Substitutions in a nanobody against a cyanobacterial MPN domain protein

A loop tryptophan, close in sequence to two isoleucines and a tyrosine, was the landmark of this site on an MPN domain-containing protein from Cyanobacteriota. All structures and binding outcomes here came from computation, and none was measured.

The target, possibly one domain of the protein: MLSLTPSQIEQLITQAQTCYPEECCGLLLGHNKTVREIWPTENTWTLEFSQGMPELLPPNPQAQSRHDRFAIAPTAILKAQKYARTQDLAIIGIYHSHPDHPAIPSEYDRVIAWDIYSYLILSVENQQVTTYRSWQLDGDRQFQEEPIQINS

The starting nanobody: QVQLVESGGGSVQPGGSLRLSCVVSGYTYSDRYVGWFRQVPGKGLEWVSGIRRSDGTTYYADSVKGRFTISQDNAKNTVYLQMNSLKPEDTAMYYCAAYLGYGPGFMVFYYWGKGTQVTVSS

Modelled complex:
């Protein structure tokens, strides 16, 4: 069960709506499935990025974009890990938005996922977040839904 | 919990050698990469070398090719970087990281170690 506060949820909603129609992304810092800080990141996805991972996508010339893909820069993750260590926190999750799509992981989301993180997905329809759901990989690398608890 | 713990850094004169170690725990997916990155003060992060855990395929940045050798010992969950013919420009903080992809610009989601300092000076 992933635990967030109302203000943390509002922060995620605001970022997702601001980034629409592109995917927003960032990190969840905390411990024991309790989110303590939201760490927003720039979505740095590019087509060149996907070409370094041929298992993820065929070399498709059709545009894939930040409207349906996200990436977090290696340096942003390193910076977040350094900060988290000084605060006795860890990266416990990754969040991103799905513009005009359900809050359900895509095959891309599954292939790039790590089994140690919660994956919080926000569905944004017509610039409004309509739902958000959390997911975690099981032992067969398939996403299973994780309950979210909102604590005051 | 994933942990990557680097060791083996230190000070050495130009032309010398060092061997870095990265002990990897909590990382269970064999199709992932473990690699070395370095950060020079005042400059960005540079990918150095990587190894695909599943089959041992190795990759090197042009700046270290022929001088550095990456290897792994799966029984010890350890990745090594043998650094020979060290130059002052190799001075950096070296990080071990778990990642997806083959080289710079093609990487997805890192889990980083704490780093180990390598200093090459007269």
């Amino acid at each position: 069960m992933l635990s967030l506060t109302p203000s943390q949820i509002e922060q995620l909603i605001t970022q997702a709506q601001t980034c629409y129609p592109e995917e927003c992304c960032g990190l969840l810092l905390g411990h024991n499935k309790t989110v303590r800080e939201i760490w927003p990141t720039e979505n740095t996805w590019t087509l060149e990025f996907s070409q370094g991972m041929p298992e993820l996508l065929p070399p498709n010339p059709q545009a894939q974009s930040r409207h349906d893909r996200f990436a977090i820069a290696p340096t942003a993750i390193l910076k977040a890990q350094k900060y988290a260590r000084t605060q006795d926190l860890a990266i416990i999750g990754i969040y991103h938005s799905h513009p005009d799509h359900p809050a359900i992981p895509s095959e891309y989301d599954r292939v790039i996922a790590w089994d140690i993180y919660s994956y919080l997905i926000l569905s944004v329809e017509n610039q409004q977040v309509t739902t958000y759901r959390s997911w975690q990989l099981d032992g067969d690398r398939q996403f299973q839904e994780e309950p979210i608890q909102i604590n005051s | 919990q994933v942990q990557l713990v680097e060791s083996g850094g230190g000070s050495v004169q130009p032309g010398g050698s060092l061997r870095l170690s990265c002990v990897v725990s909590g990382y269970t997916y064999s199709d992932r990469y473990v690699g070395w990155f370095r950060q020079v003060p005042g400059k960005g992060l540079e990918w150095v070398s990587g190894i695909r855990r599943s089959d041992g395929t190795t990759y090197y940045a042009d700046s270290v090719k022929g001088r550095f050798t990456i290897s792994q010992d799966n029984a010890k969950n350890t990745v090594y970087l043998q650094m020979n013919s060290l130059k002052p420009e190799d001075t950096a903080m070296y990080y071990c990281a778990a990642y997806l992809g083959y080289g710079p610009g093609f990487m997805v989601f890192y889990y980083w170690g704490k780093g180990t300092q390598v200093t090459v000076s007269s």

Numbering is sequential along each chain. Initially that tryptophan, target W114, met binder Y27 and R32 from CDR1 and F109 from CDR3. Binder framework residue W112 lay against target helix residues P74, I77, L78 and Q81. Each round made two substitutions in the parent sequence, the best design so far, and only improvements were carried forward.

Think of round one, M107Y with Y111E, as a predicted downgrade to binding. Binder M107 had grazed target F49, and Y111 had rested on target Q81. The variant could not be placed reliably, so there were no new contacts to interpret.

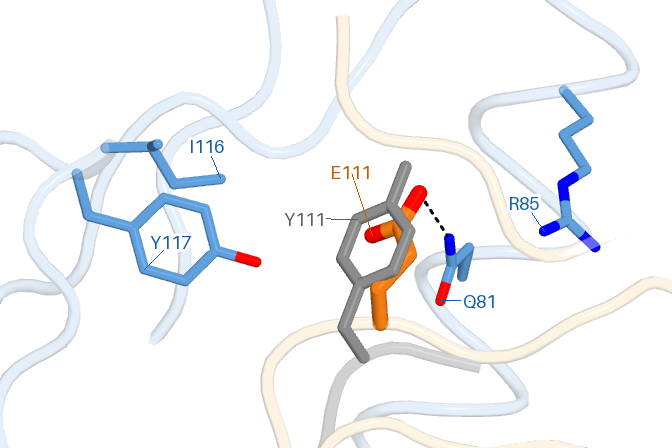
Y111E near target Q81, R85 and Y117, with the old side chain gray, the new orange and target residues blue. The close-ups each come from a single predicted structure, whose polar contacts are dashed; a bond that most other predictions lack is treated as absent in the text.

With R32L and F106P, recognition was expected to continue about unaltered. Leucine kept the contact with target W114 but lost arginine's hydrogen bond to the target V111 backbone. The pose shifted, and proline met target F49 and formed a backbone hydrogen bond with target I72, perhaps in compensation.

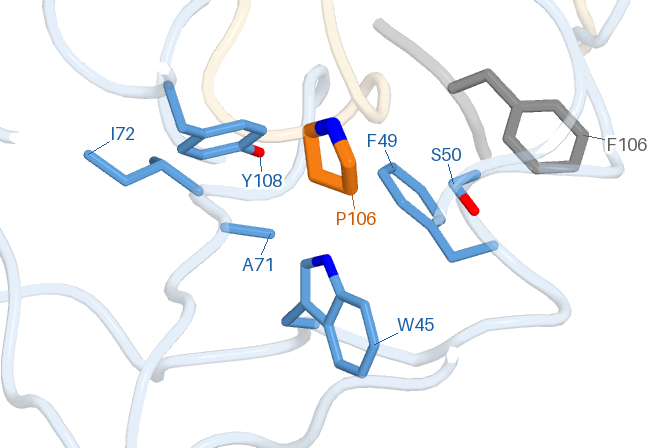
F106P near target F49, A71 and I72, with the old binder laid onto the new pose.

The Y102G and F106I variant probably bound about equally, by prediction. Isoleucine took over phenylalanine's contact with target G52, while glycine gave up tyrosine's packing on target G52 and P54, which apparently mattered little in this pose.

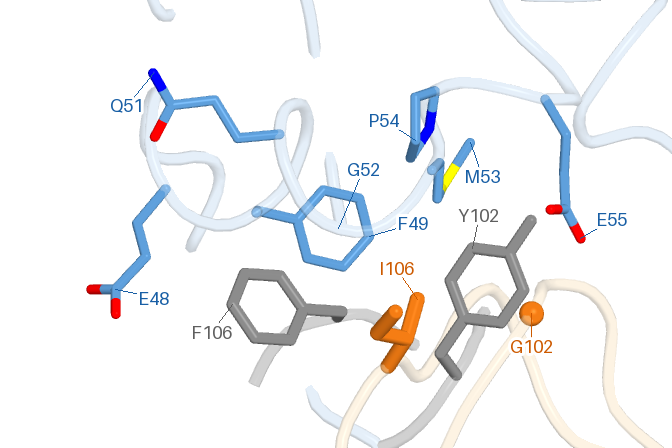
F106I and Y102G near target F49, G52 and P54.

The Y33D and Y110W variant's predicted affinity increased, and it became the parent sequence. Binder position 33 had no stable contact before or after. At 110, tyrosine had touched target P74, whereas tryptophan lay against target W114 and Y117, its backbone hydrogen-bonding to the latter. That aromatic packing was a plausible cause, though neither substitution was tested alone.

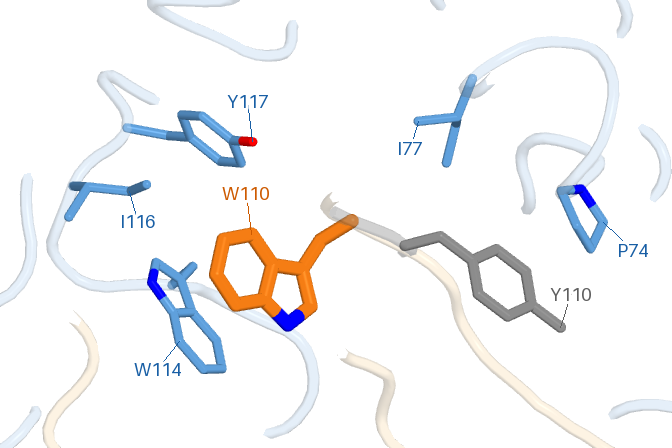
Y110W near target P74, W114 and Y117.

The computed verdict on Y27L with W110V was essentially unchanged binding. Leucine still covered target W114. Valine left target W114 and Y117 for P74, while binder F109 picked up target F70 and I72, so repacking may have offset the missing ring.

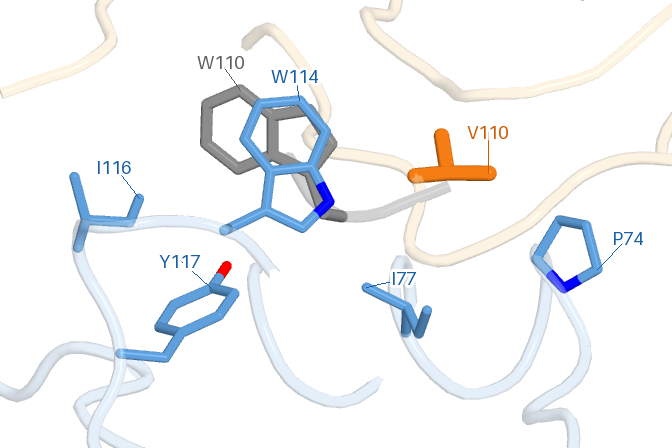
W110V near target P74, W114 and Y117.

Think of Y102F with Y111F as neutral for predicted binding. Both rings lost only a hydroxyl. Binder F102 stayed on target M53, and F111 only brushed target Q81, where tyrosine had packed. Neither hydroxyl seemed essential.

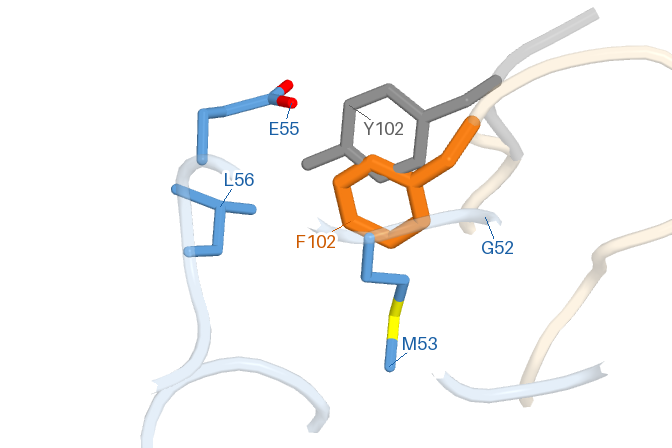
Y102F near target G52, M53 and E55.

With F109Y and W110F, recognition was again predicted to hold steady. Binder position 109 moved from target P74 to I112 and W114. Phenylalanine at 110 lost the backbone hydrogen bond but still lay against target W114 and Y117, which may have sufficed.

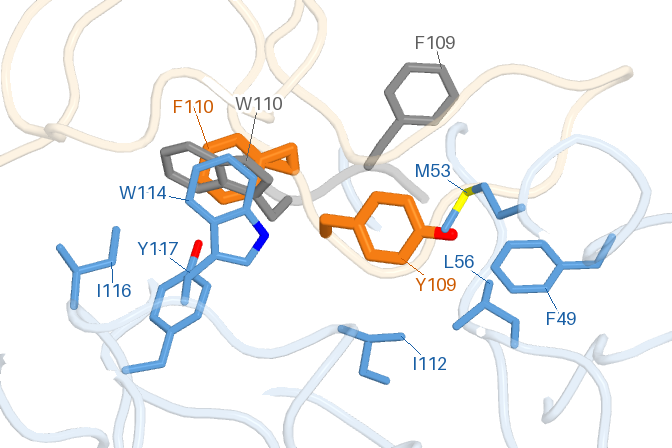
W110F and F109Y near target I112, W114 and Y117.

The F106G and V108Y variant was modelled as binding about equally. Glycine surrendered most of phenylalanine's packing around target F49. Where valine had touched target F49 and M53, tyrosine met target F49, A71 and I112 and hydrogen-bonded to the target's own Y108 and F70 backbone. One ring may have made up for the other.

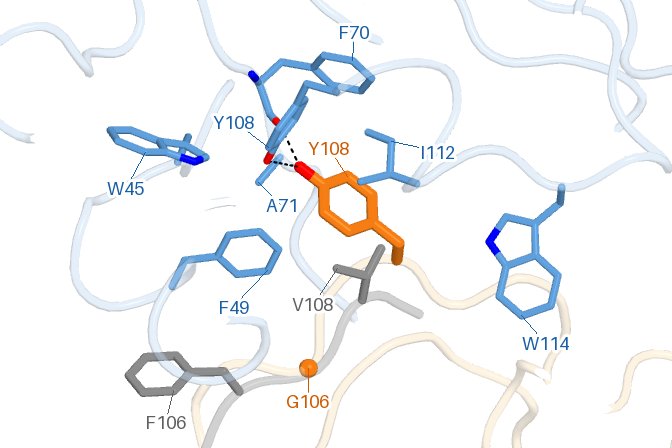
V108Y and F106G near target F49, F70, Y108 and I112.

The F109Y and Y111L variant's computed affinity decreased. Binder Y109 left target P74 and hydrogen-bonded to target W114, but L111 scarcely reached target Q81. Since F109Y had been tolerated in another pairing, suspicion fell on the lost ring at 111.

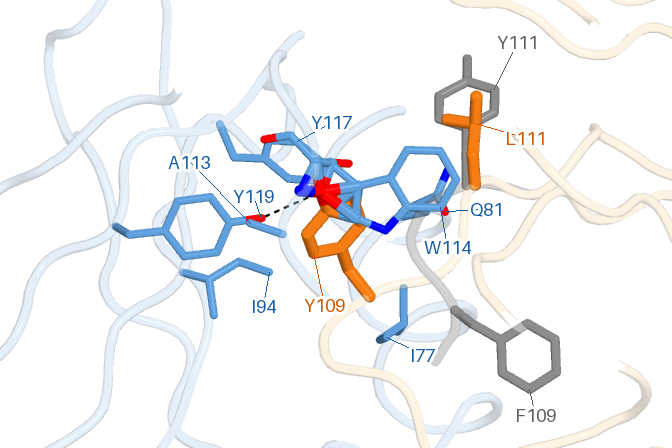
F109Y and Y111L near target Q81, A113 and W114, with the old binder laid onto the new pose.

The verdict on Y27G with L100R was reduced binding in the model. Glycine abandoned target W114. Arginine kept leucine's contact with target M53 and hydrogen-bonded to the target V111 backbone, but sat near target R141. Lost packing, charge repulsion or both could have been responsible.

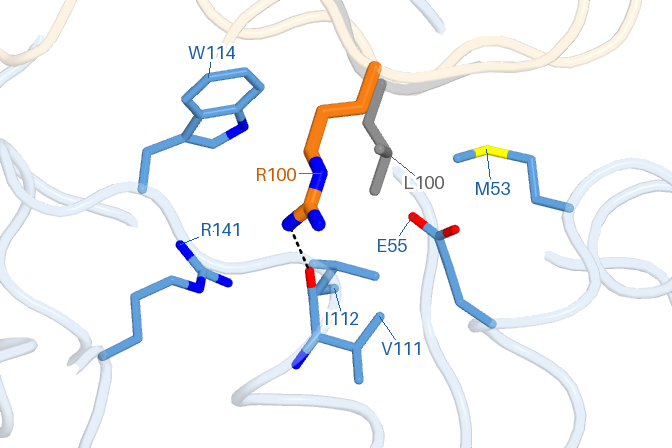
L100R near target M53, V111 and R141.

Think of G101I with G103Y as a predicted upgrade, and both entered the parent sequence. Neither glycine had held a stable contact. Isoleucine now met target L57, while tyrosine found no regular partner, and binder Y27 gained target I116. Added hydrophobic contact may have helped, as might a stiffer CDR3 with two fewer glycines.

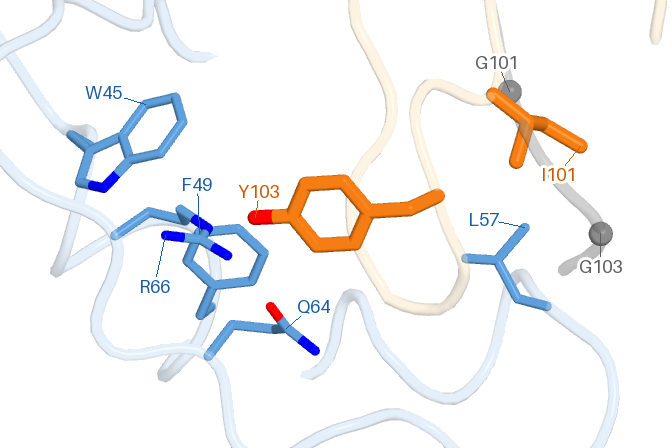
G101I and G103Y near target W45, F49 and L57, with the old binder laid onto the new pose.

With F106L and Y111V, recognition was expected to deteriorate. Binder F106 by now spanned target W45, F49 and A71, of which leucine kept only W45. Valine at 111 retained target W114 but lost Q81. Both aliphatic side chains covered less than the rings had, and either could explain the drop.

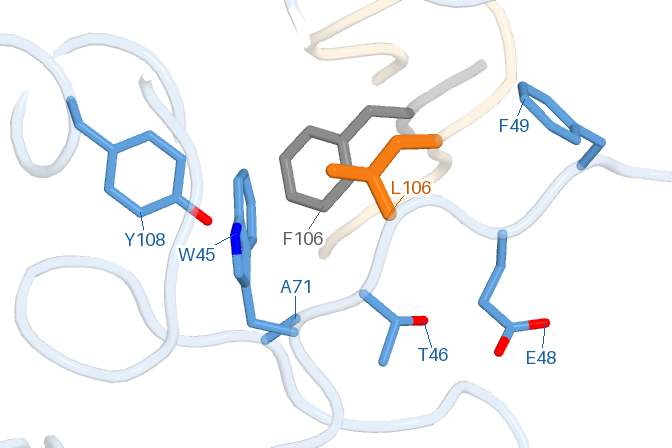
F106L near target W45, F49 and A71.

The Y29R and W110T variant probably bound worse, going by the model. In a shifted pose, binder position 29 left target D115 and lay against target R141, an arginine beside an arginine. Threonine kept the backbone bond to target Y117 but lost tryptophan's packing on target I112 and A113 and its hydrogen bond to the I112 backbone. Either change may have been costly.

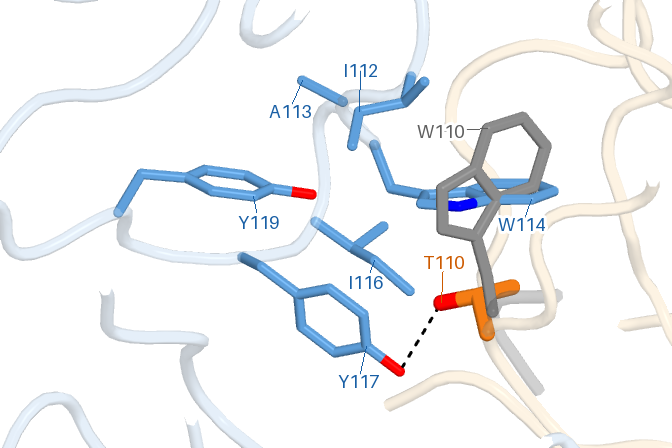
W110T near target I112, A113, W114 and Y117.

The Y29N and W110Y variant's predicted affinity increased, making it the parent sequence. Asparagine only skimmed target D115, where tyrosine had packed. Binder Y110 preserved the hydrogen bonds to target I112 and Y117, and binder R32 gained bonds to the backbone of target V111 and A113. Closer polar pairing with this stretch might explain the pair's benefit.

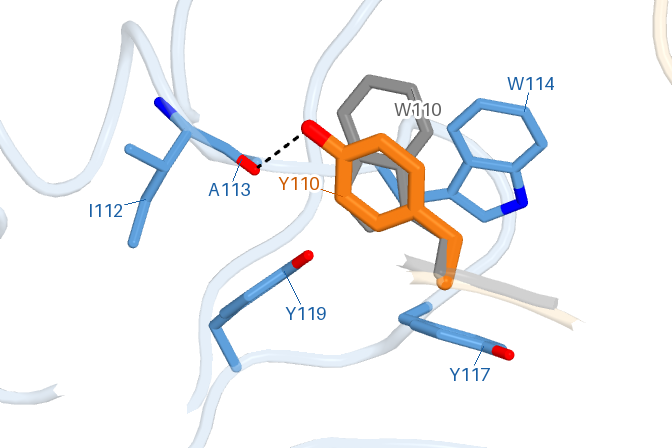
W110Y near target I112, W114 and Y117.

The computed verdict on Y102L with Y111E was reduced binding. Binder Y102 had come to cover target Y108, V111 and I112, and leucine reached only the first. Glutamate exchanged tyrosine's packing on target Q81 for hydrogen bonds to target Q81 and Y117, apparently too little return for two rings and the cost of desolvating a charge.

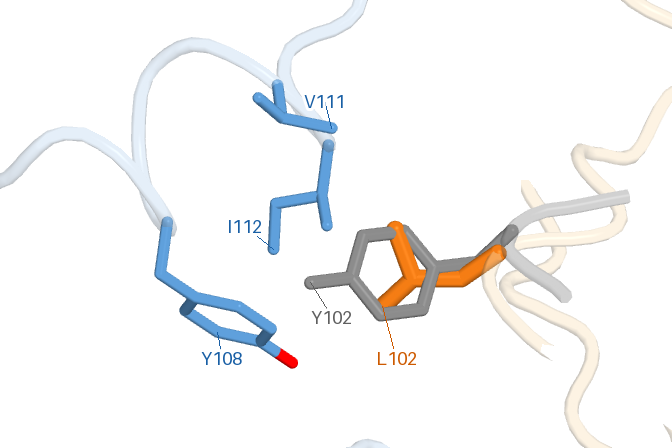
Y102L near target Y108, V111 and I112.

Think of Y103Q with F109L as an upgrade to modelled binding, and both were kept. Binder position 103 remained marginal, grazing target F49 and S50 instead of W45. Phenylalanine at 109 had touched target M53 and P74, whereas leucine sat on target P74 and I77, and binder F106 gained target Y108. A better hydrophobic fit against the helix was a reasonable, unproven explanation.

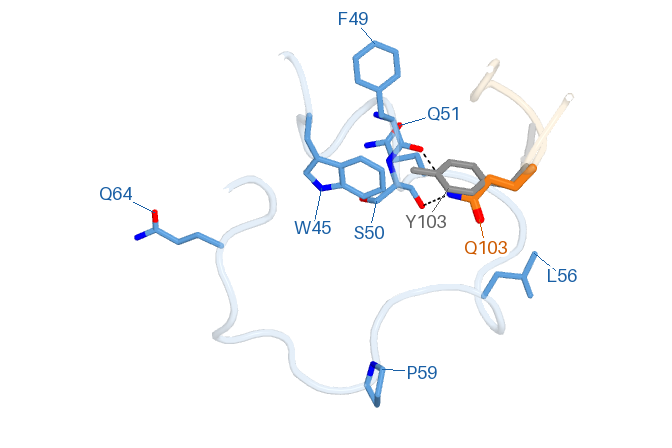
Y103Q near target W45, F49 and S50.

That variant was the best overall, predicted to bind far better than the start. It carried Y29N, Y33D, G101I, G103Q and F109L, with position 110 back at tyrosine.

The final sequence: QVQLVESGGGSVQPGGSLRLSCVVSGYTNSDRDVGWFRQVPGKGLEWVSGIRRSDGTTYYADSVKGRFTISQDNAKNTVYLQMNSLKPEDTAMYYCAAYLIYQPGFMVLYYWGKGTQVTVSS

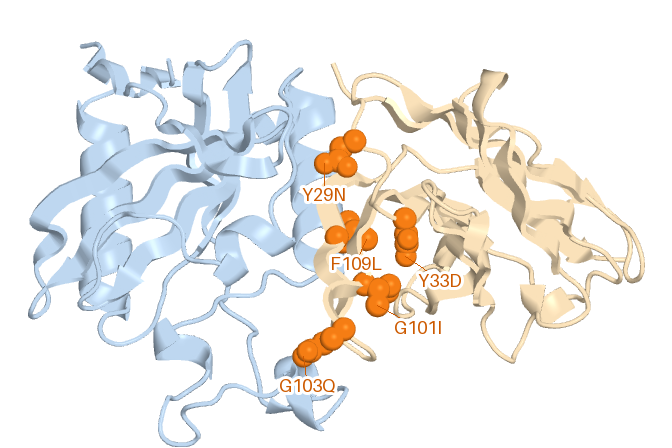
The final complex, with the target pale blue, the binder pale orange and side chains that differ from the start as orange spheres.

The predictions favored a binder that covered the target's W114 loop with nonpolar side chains and hydrogen-bonded to its backbone. Binder V2, Y27 and Y110 supplied packing, and R32 and Y110 the bonds. In the later poses, position 110 seemed best served by a ring with a hydrogen-bond donor, although valine and phenylalanine had been tolerated earlier. The target's helical face from P74 to R85 took leucine at binder 109 and the framework residues L45, Y95, W112 and G113, which were never varied.

The predictions also favored an aromatic at binder 111, since every pair that removed it fared worse. Rings at 102 and 106 looked dispensable early, but worth keeping once they lay on the target's patches around Y108 and W45, respectively. New arginines near target R141 appeared best avoided. Because substitutions always came in pairs, each of these preferences remained an inference.